Reshaping a nanobody for an RNA-binding domain of ribonuclease 3

The target is the double-stranded RNA-binding (DRBM) domain of ribonuclease 3 from Chlamydia felis. The site spans a set of strands, their neighbouring loops and part of a helix.

Target sequence: NPKNRLQQLTQKQLRTLPVYQSTPWISPQGAPGYHIRVIVNDEIWGEGFALSKKEAEKLAAQEALDANDY

Starting nanobody (VHH) sequence: QVQLQESGGGLVQPGGSLRLSCAASGFSFKDSILSWVRQAPGEGREWVSVIGYSGRSTYYVDSVKGRFTIARDNVKNTLYLLMDSLKSDDTAVYYCAKAEYIGNALRPAYWGQGTQVTVSS

The two are predicted to dock like this:
């Protein structure tokens, strides 16, 4: 689970927890989805777009892990 | 000021391919969420695809999944749409758009002039 892995990483390396901020994104023609940013030490570490918050959070966490070589 | 200039449209046969480009200036490209939006004759604008800051997070409307690919080059400040297996229903003006947070939602807010894509035999 990328969210659990990211939490373990930031607690171990930085003594902090990731924060997930969600924003609806709305197409002119479609149902809303979600854009999620994961924030660590006030920096955006990753983002995700999905129709559900849960999936968008997983995508954002995975990007954050990939960008920090984990 | 935000400037977005689309290019690469044209007339193609069904099954054909095109690559659209959007040259961007006047804003921090790398810090922006970008999208392609299209408008077919007599219809409203439809969000085709959206891409996040790094280019890794993407979303596509169902009608283009598997056929279109959105990509960005943050060095050249250029957004791309690679279109394969084109169908007549893809005929539209395609716009490059910069998203903004408006109220509680992320929406396309700044637009280019558009580039025409026409798919016909």
């Amino acid at each position: 689970n990328p969210k659990n892995r990211l939490q373990q990483l930031t607690q171990k390396q930085l003594r902090t927890l990731p924060v997930y901020q969600s924003t609806p994104w709305i197409s002119p023609q479609g149902a809303p989805g979600y854009h999620i940013r994961v924030i660590v030490n006030d920096e955006i570490w990753g983002e995700g777009f999905a129709l559900s918050k849960k999936e968008a959070e997983k995508l954002a966490a995975q990007e954050a892990l990939d960008a920090n070589d984990y | 000021q935000v400037q977005l200039q689309e290019s690469g449209g044209g007339l193609v046969q069904p099954g054909g391919s095109l690559r659209l480009s959007c040259a961007a200036s006047g804003f921090s490209f790398k810090d922006s969420i970008l999208s392609w939006v299209r408008q077919a004759p007599g219809e409203g604008r439809e969000w085709v695809s959206v891409i996040g800051y790094s280019g890794r997070s993407t979303y596509y409307v169902d009608s283009v999944k598997g056929r279109f690919t959105i990509a960005r080059d943050n060095v050249k400040n250029t957004l791309y749409l690679l279109m394969d297996s084109l169908k007549s229903d893809d005929t539209a003006v395609y716009y490059c758009a910069k998203a903004e947070y408006i109220g509680n939602a992320l929406r396309p807010a700044y637009w280019g002039q558009g580039t025409q894509v026409t798919v016909s035999s």

Numbering is sequential along each chain, with no antibody scheme, and residues belong to the binder unless marked as the target's. Every structure, gain, loss and tie here is computed, not measured. Each candidate is built on and compared with the reference, the best design so far, which is initially the starting nanobody.

1. Is L106P deleterious to binding? Yes, it is predicted to be severely so. In CDR3, L106 packs on target W25 and H35, while its backbone hydrogen-bonds to the backbone of target P24 and I26. With proline, no reliable pose emerges. Proline lacks an amide hydrogen and restricts the chain, so it probably disrupts this pairing.

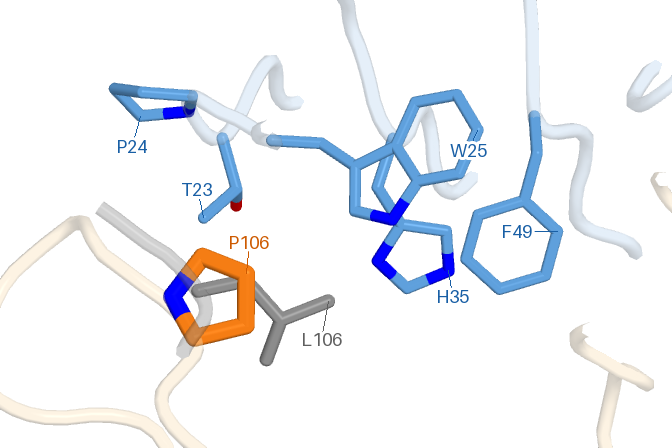
L106P near target T23, P24, W25, H35 and F49, with the old side chain gray, the new one orange and target residues blue. The close-ups each come from a single predicted structure, whose polar contacts are dashed; the text counts only contacts that most of the models share.

2. Is S57T a good or a bad idea for binding? A bad one, as predicted binding drops. S57 in CDR2 rests against target E47 and F49, and the threonine candidate cannot be placed with confidence. The added branching methyl may fit poorly so near the target strand.

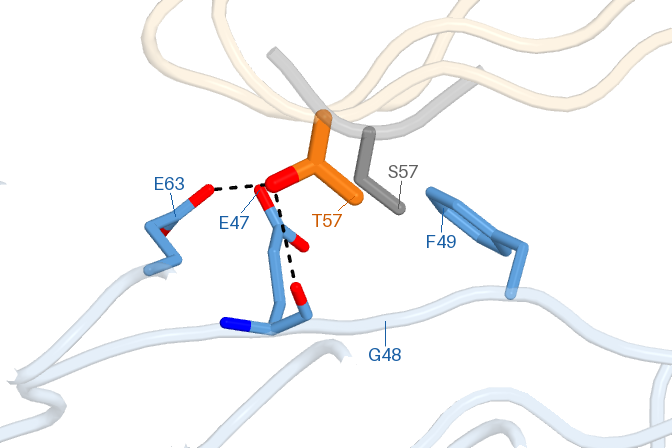
S57T beside target E47, G48, F49 and E63.

3. Would you agree that I33Q/I51V/S57T/L106I should bind better than the reference? No, it is predicted to bind far worse. I33 in CDR1 lies on target H35 and F49, while I51 in CDR2 only grazes the latter. The candidate has no dependable pose. A polar group at 33, the unfavorable S57T and altered branching at 106 could each contribute.

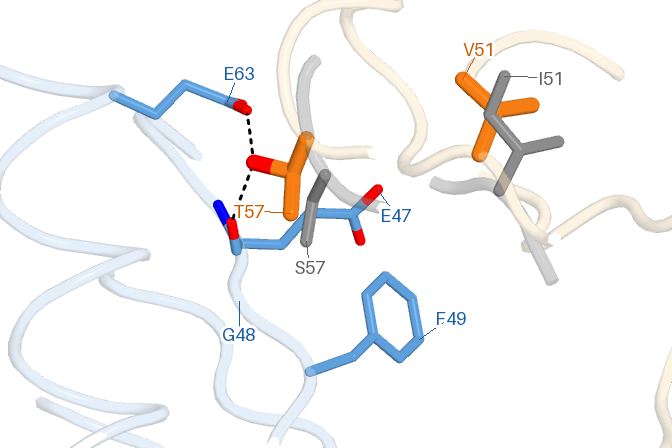
S57T and I51V with target E47, G48, F49 and E63.

4. Could Y59M boost affinity? Yes, modelled binding improves, and this candidate becomes the reference. Y59 in CDR2 packs on target W25 and L51; methionine keeps the former and trades the latter for target F49 and A50. S35 and A99 also reach target W25, and S57 shifts onto target G48. A flexible, nonpolar chain plausibly settles between the target's aromatic rings better than rigid tyrosine.

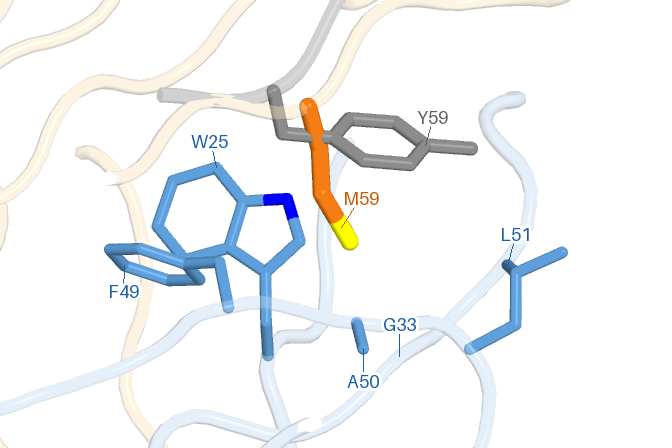
Y59M among target W25, G33, F49, A50 and L51.

5. Does Y101F/A105G harm binding? No, it is computed to be advantageous, and both CDR3 replacements carry forward. F101 lies on target T23 as tyrosine does in the reference. A105 packs on target I26, whereas glycine merely brushes target T23, P24 and I26. These contacts do not explain the gain. Shedding a hydroxyl or freeing the backbone beside L106 might help, but neither is tested alone.

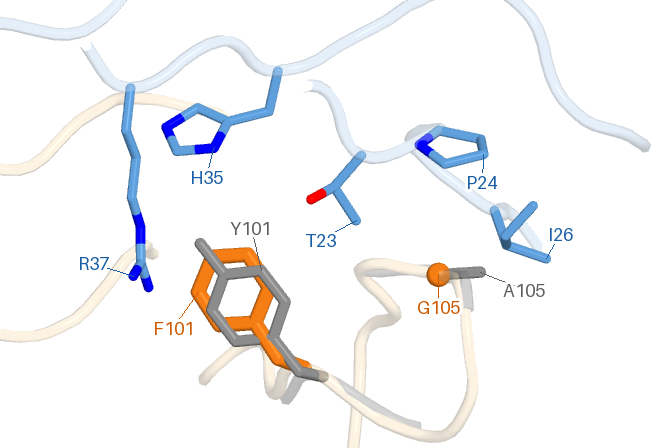
Y101F/A105G near target T23, P24, I26, H35 and R37.

6. What about I33L, good idea or bad? Bad, since predicted affinity falls. Both isomers pack on target H35 and F49. Y53 even gains contact with target H35, and S54 a backbone hydrogen bond to target E47, so the contacts leave the loss unexplained.

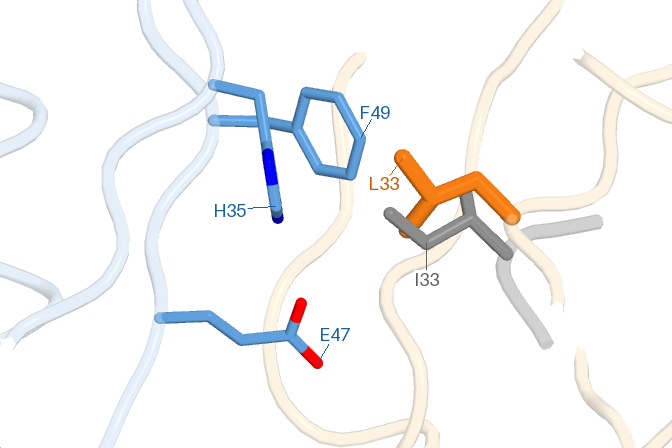
I33L beside target H35, E47 and F49.

7. Suppose S57A is said to outbind the reference: agree or disagree? Disagree; the two are predicted to be about equal, and serine stays. S57 touches target G48 and hydrogen-bonds to the backbone of target F49. Alanine loses that bond but packs on target E47 and G48, while R56 gains a salt bridge with target E63. These changes may cancel.

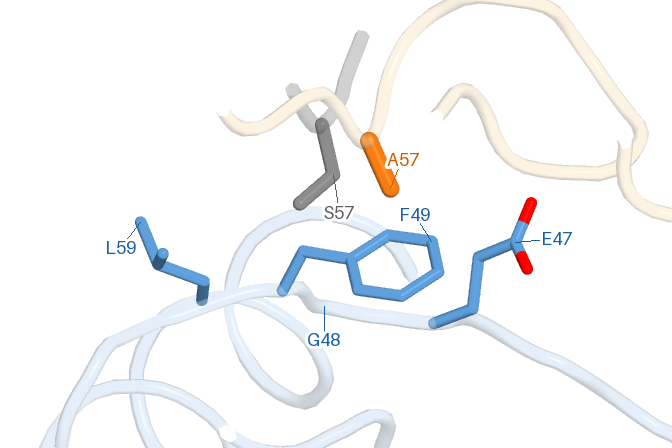
S57A with target E47, G48, F49 and L59.

8. Might I33L/S57A/A99L/R107Y strengthen binding? Yes, it is expected to, and all four replacements enter the reference. L33 keeps target H35 but loses target F49, and A57 again exchanges a hydrogen bond for packing. In CDR3, L99 and Y107 retain contact with target W25 and I26 respectively, and P108 gains target P28. Since I33L alone is worse and S57A neutral, better nonpolar packing at 99 or 107 is a reasonable guess, though the four may act together.

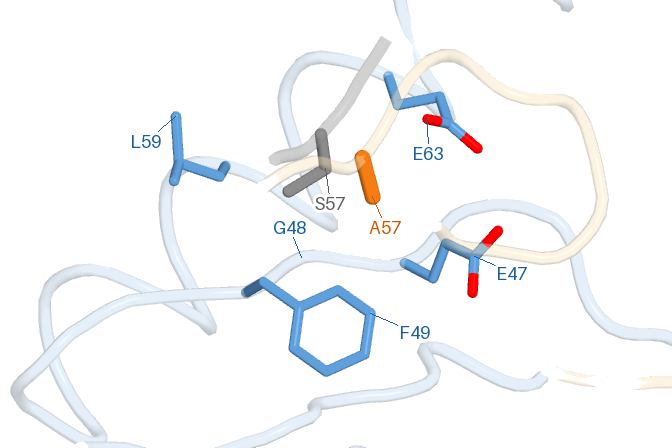
S57A near target E47, G48, F49, L59 and E63.

9. Is A57T/L106T deleterious? Yes, the predicted loss is large. T57 adds packing on target F49 and hydrogen bonds to target E63 and the target E47 backbone. T106 keeps the backbone pairing and bonds to target T23, but gives up leucine's contacts with target H35 and F49. The new polar bonds apparently cannot repay lost packing, although either threonine may be at fault.

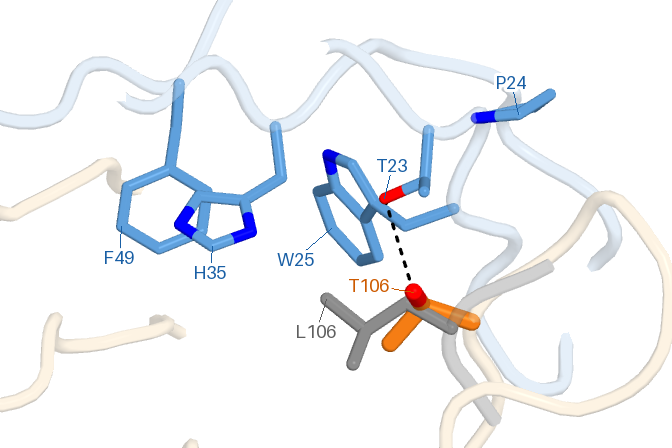
L106T among target T23, P24, W25, H35 and F49.

10. Is M59Y/F101H/N104G/Y107I a good move or a bad one? A bad one, with modelled binding dropping sharply. Y59 adds target L51 to methionine's contacts, H101 stays on target T23, and CDR3 position 104 remains peripheral. I107 loses tyrosine's hold on target I26, and L99 leaves target W25. These losses may compound the reversal of the helpful Y59M.

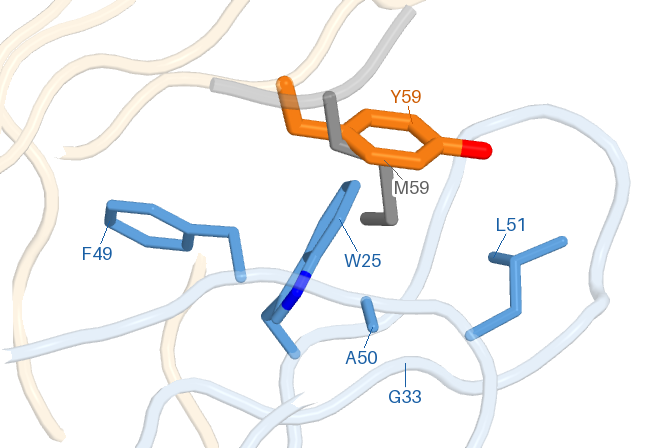
M59Y beside target W25, G33, F49, A50 and L51.

11. Is it fair to expect G52K to bind better than the reference? No, it is computed to bind far worse. G52 in CDR2 sits just within reach of target E47 and F49, and lysine yields no trustworthy pose. Although the nearby acid could attract a positive charge, there is probably too little room for a long side chain.

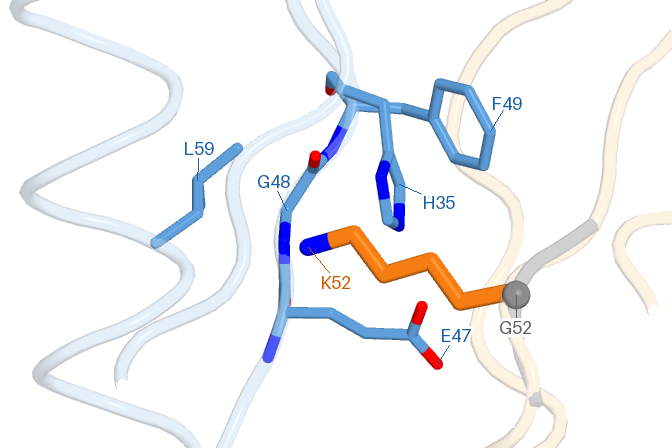
G52K laid onto the reference pose, near target H35, E47, G48, F49 and L59.

12. Could G105L raise affinity? No, it is predicted to reduce it. Leucine packs on target P24 and I26, which glycine only skims, and M59 gains target P32, but P108 loses target W25. Glycine may permit a loop shape worth more than the added contact.

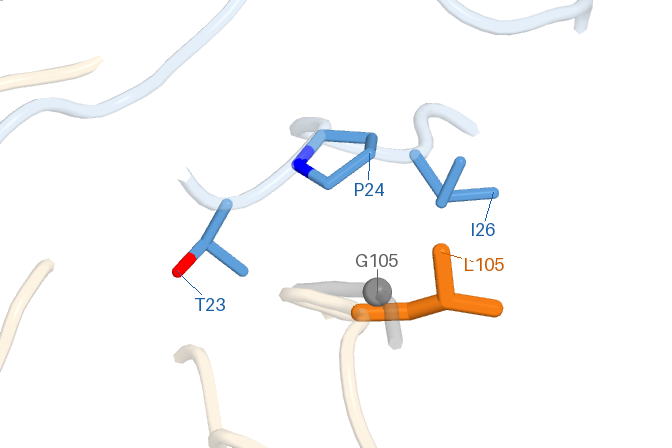
G105L with target T23, P24 and I26.

13. Is Y53K/L106W detrimental to binding? Yes, the computed penalty is heavy. Y53 in CDR2 packs on target R37 and E47. Lysine keeps the backbone hydrogen bond to target E47, but loses the packing and brings a positive charge near target R37. W106 preserves the backbone pairing while exchanging target F49 for target T23. Charge repulsion and an oversized ring are both plausible causes.

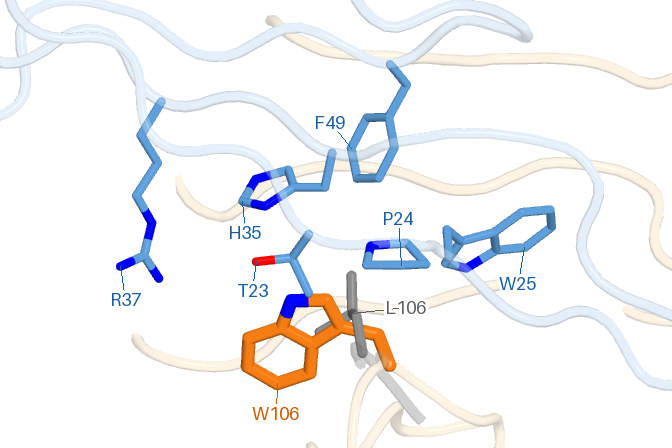
L106W near target T23, P24, W25, H35, R37 and F49.

14. And M59Y/L99D, good idea or bad? Bad, as predicted binding falls steeply. Y59 again reaches target L51, while D99 abandons leucine's contact with target W25 and finds no lasting partner. A carboxylate is costly to bury beside a nonpolar ring, which probably adds to the cost of losing methionine.

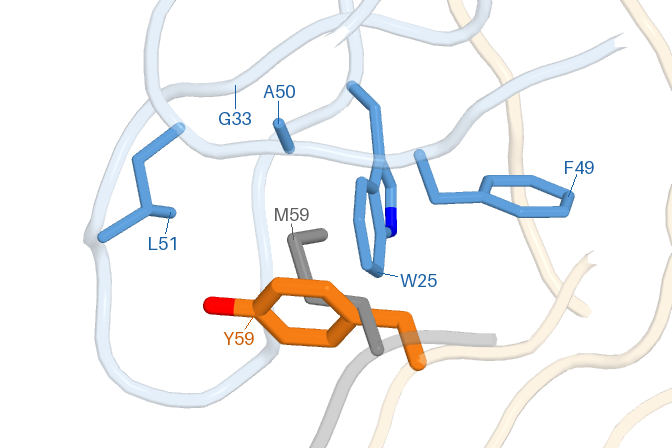
M59Y among target W25, G33, F49, A50 and L51.

15. Would you accept that L33F/R56S/F101Y/N104R should beat the reference? No, its modelled binding is far weaker. F33 adds contact with target F49, and Y101 a hydrogen bond to target R37. In CDR2, S56 hydrogen-bonds to target E63 in place of arginine's packing, and R104 stays marginal. However, framework R45, E46 and W47 lose target P28, Q29 and P32 respectively. A looser fit on that loop may matter, but no single replacement can be blamed.

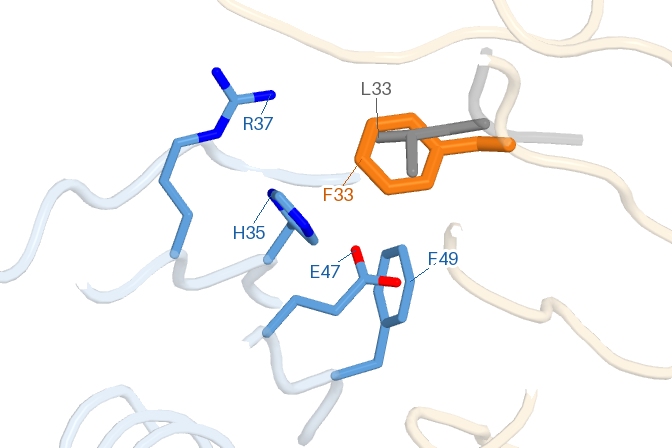
L33F beside target H35, R37, E47 and F49.

16. Can G52I/Y53H tighten binding? No, it is expected to weaken it greatly. I52 presses on target E47 and F49, where glycine makes little contact. H53 packs on and hydrogen-bonds to target E47, but loses tyrosine's backbone bond and its contact with target R37. Crowding at 52 would fit the G52K result, though the smaller ring at 53 may also cost.

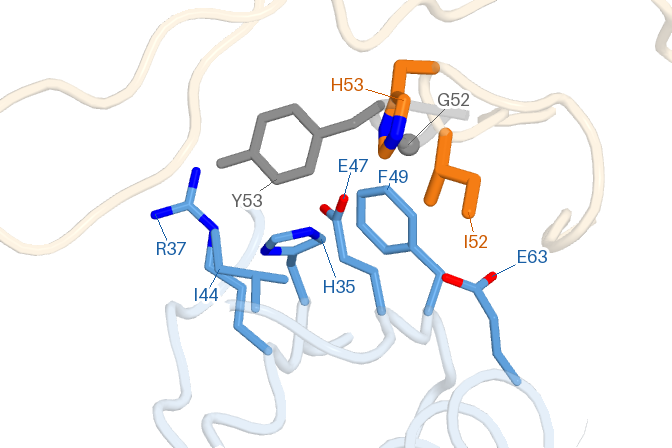
G52I/Y53H with target H35, R37, I44, E47, F49 and E63.

17. Is S54E/A57L/L99F/N104I deleterious? Yes, it is predicted to be strongly so. In the reference, S54 in CDR2 lightly meets target E47 and E63, A57 rests on target E47 and G48, L99 packs on target W25, and N104 grazes target T23 and P24. The candidate has no convincing pose, so explanations are tentative: E54 may repel the target's acids, and L57 may be too bulky.

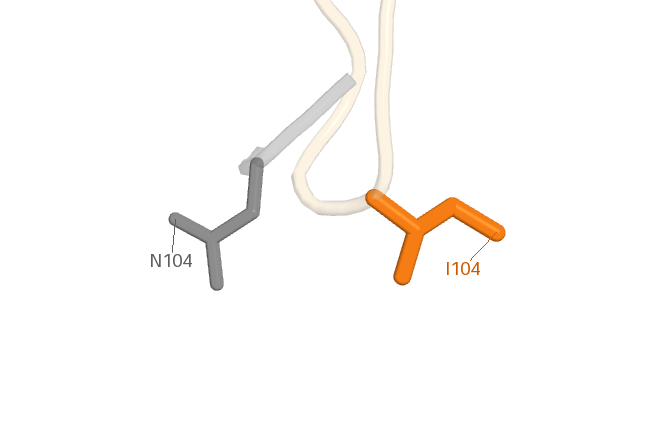
N104I laid onto the reference pose, with no target residue close enough to draw.

The best design is candidate 8, which carries I33L/S57A/Y59M/A99L/Y101F/A105G/R107Y and is predicted to bind far better than the start, with a confidently modelled interface.

Final sequence: QVQLQESGGGLVQPGGSLRLSCAASGFSFKDSLLSWVRQAPGEGREWVSVIGYSGRATMYVDSVKGRFTIARDNVKNTLYLLMDSLKSDDTAVYYCAKLEFIGNGLYPAYWGQGTQVTVSS

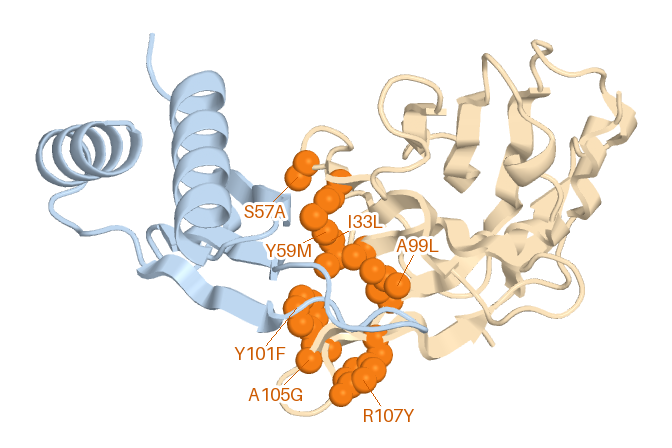
The whole final complex, with the target pale blue, the binder pale orange and side chains that differ from the start as orange spheres.

The predictions favor nonpolar cover for target W25 and F49. V50, M59 and L106 touch both rings, while W47, L99 and P108 add packing on the tryptophan. Methionine is preferred to tyrosine at 59, the only gain traced to a single replacement. Position 106 appears to need both its backbone pairing with target P24 and I26 and leucine's shape, since every candidate that changes it fares far worse.

Around this core, the favored design places aromatic side chains at 53, 101 and 107, against target R37, T23 and I26 respectively, and keeps framework residues 45 to 47 on the target loop around P28 and Q29. The evidence for these comes from combined replacements. Position 33 offers an aliphatic chain to target H35, though leucine alone is worse than isoleucine. Small residues are preferred elsewhere: glycine at 52 and 105, and alanine or serine at 57.

The predictions argue against proline at 106, bulk at 52 or 105 and branching at 57, and less directly against positive charge at 53 or acids at 54 and 99. Extra contacts alone are no assurance of better predicted binding.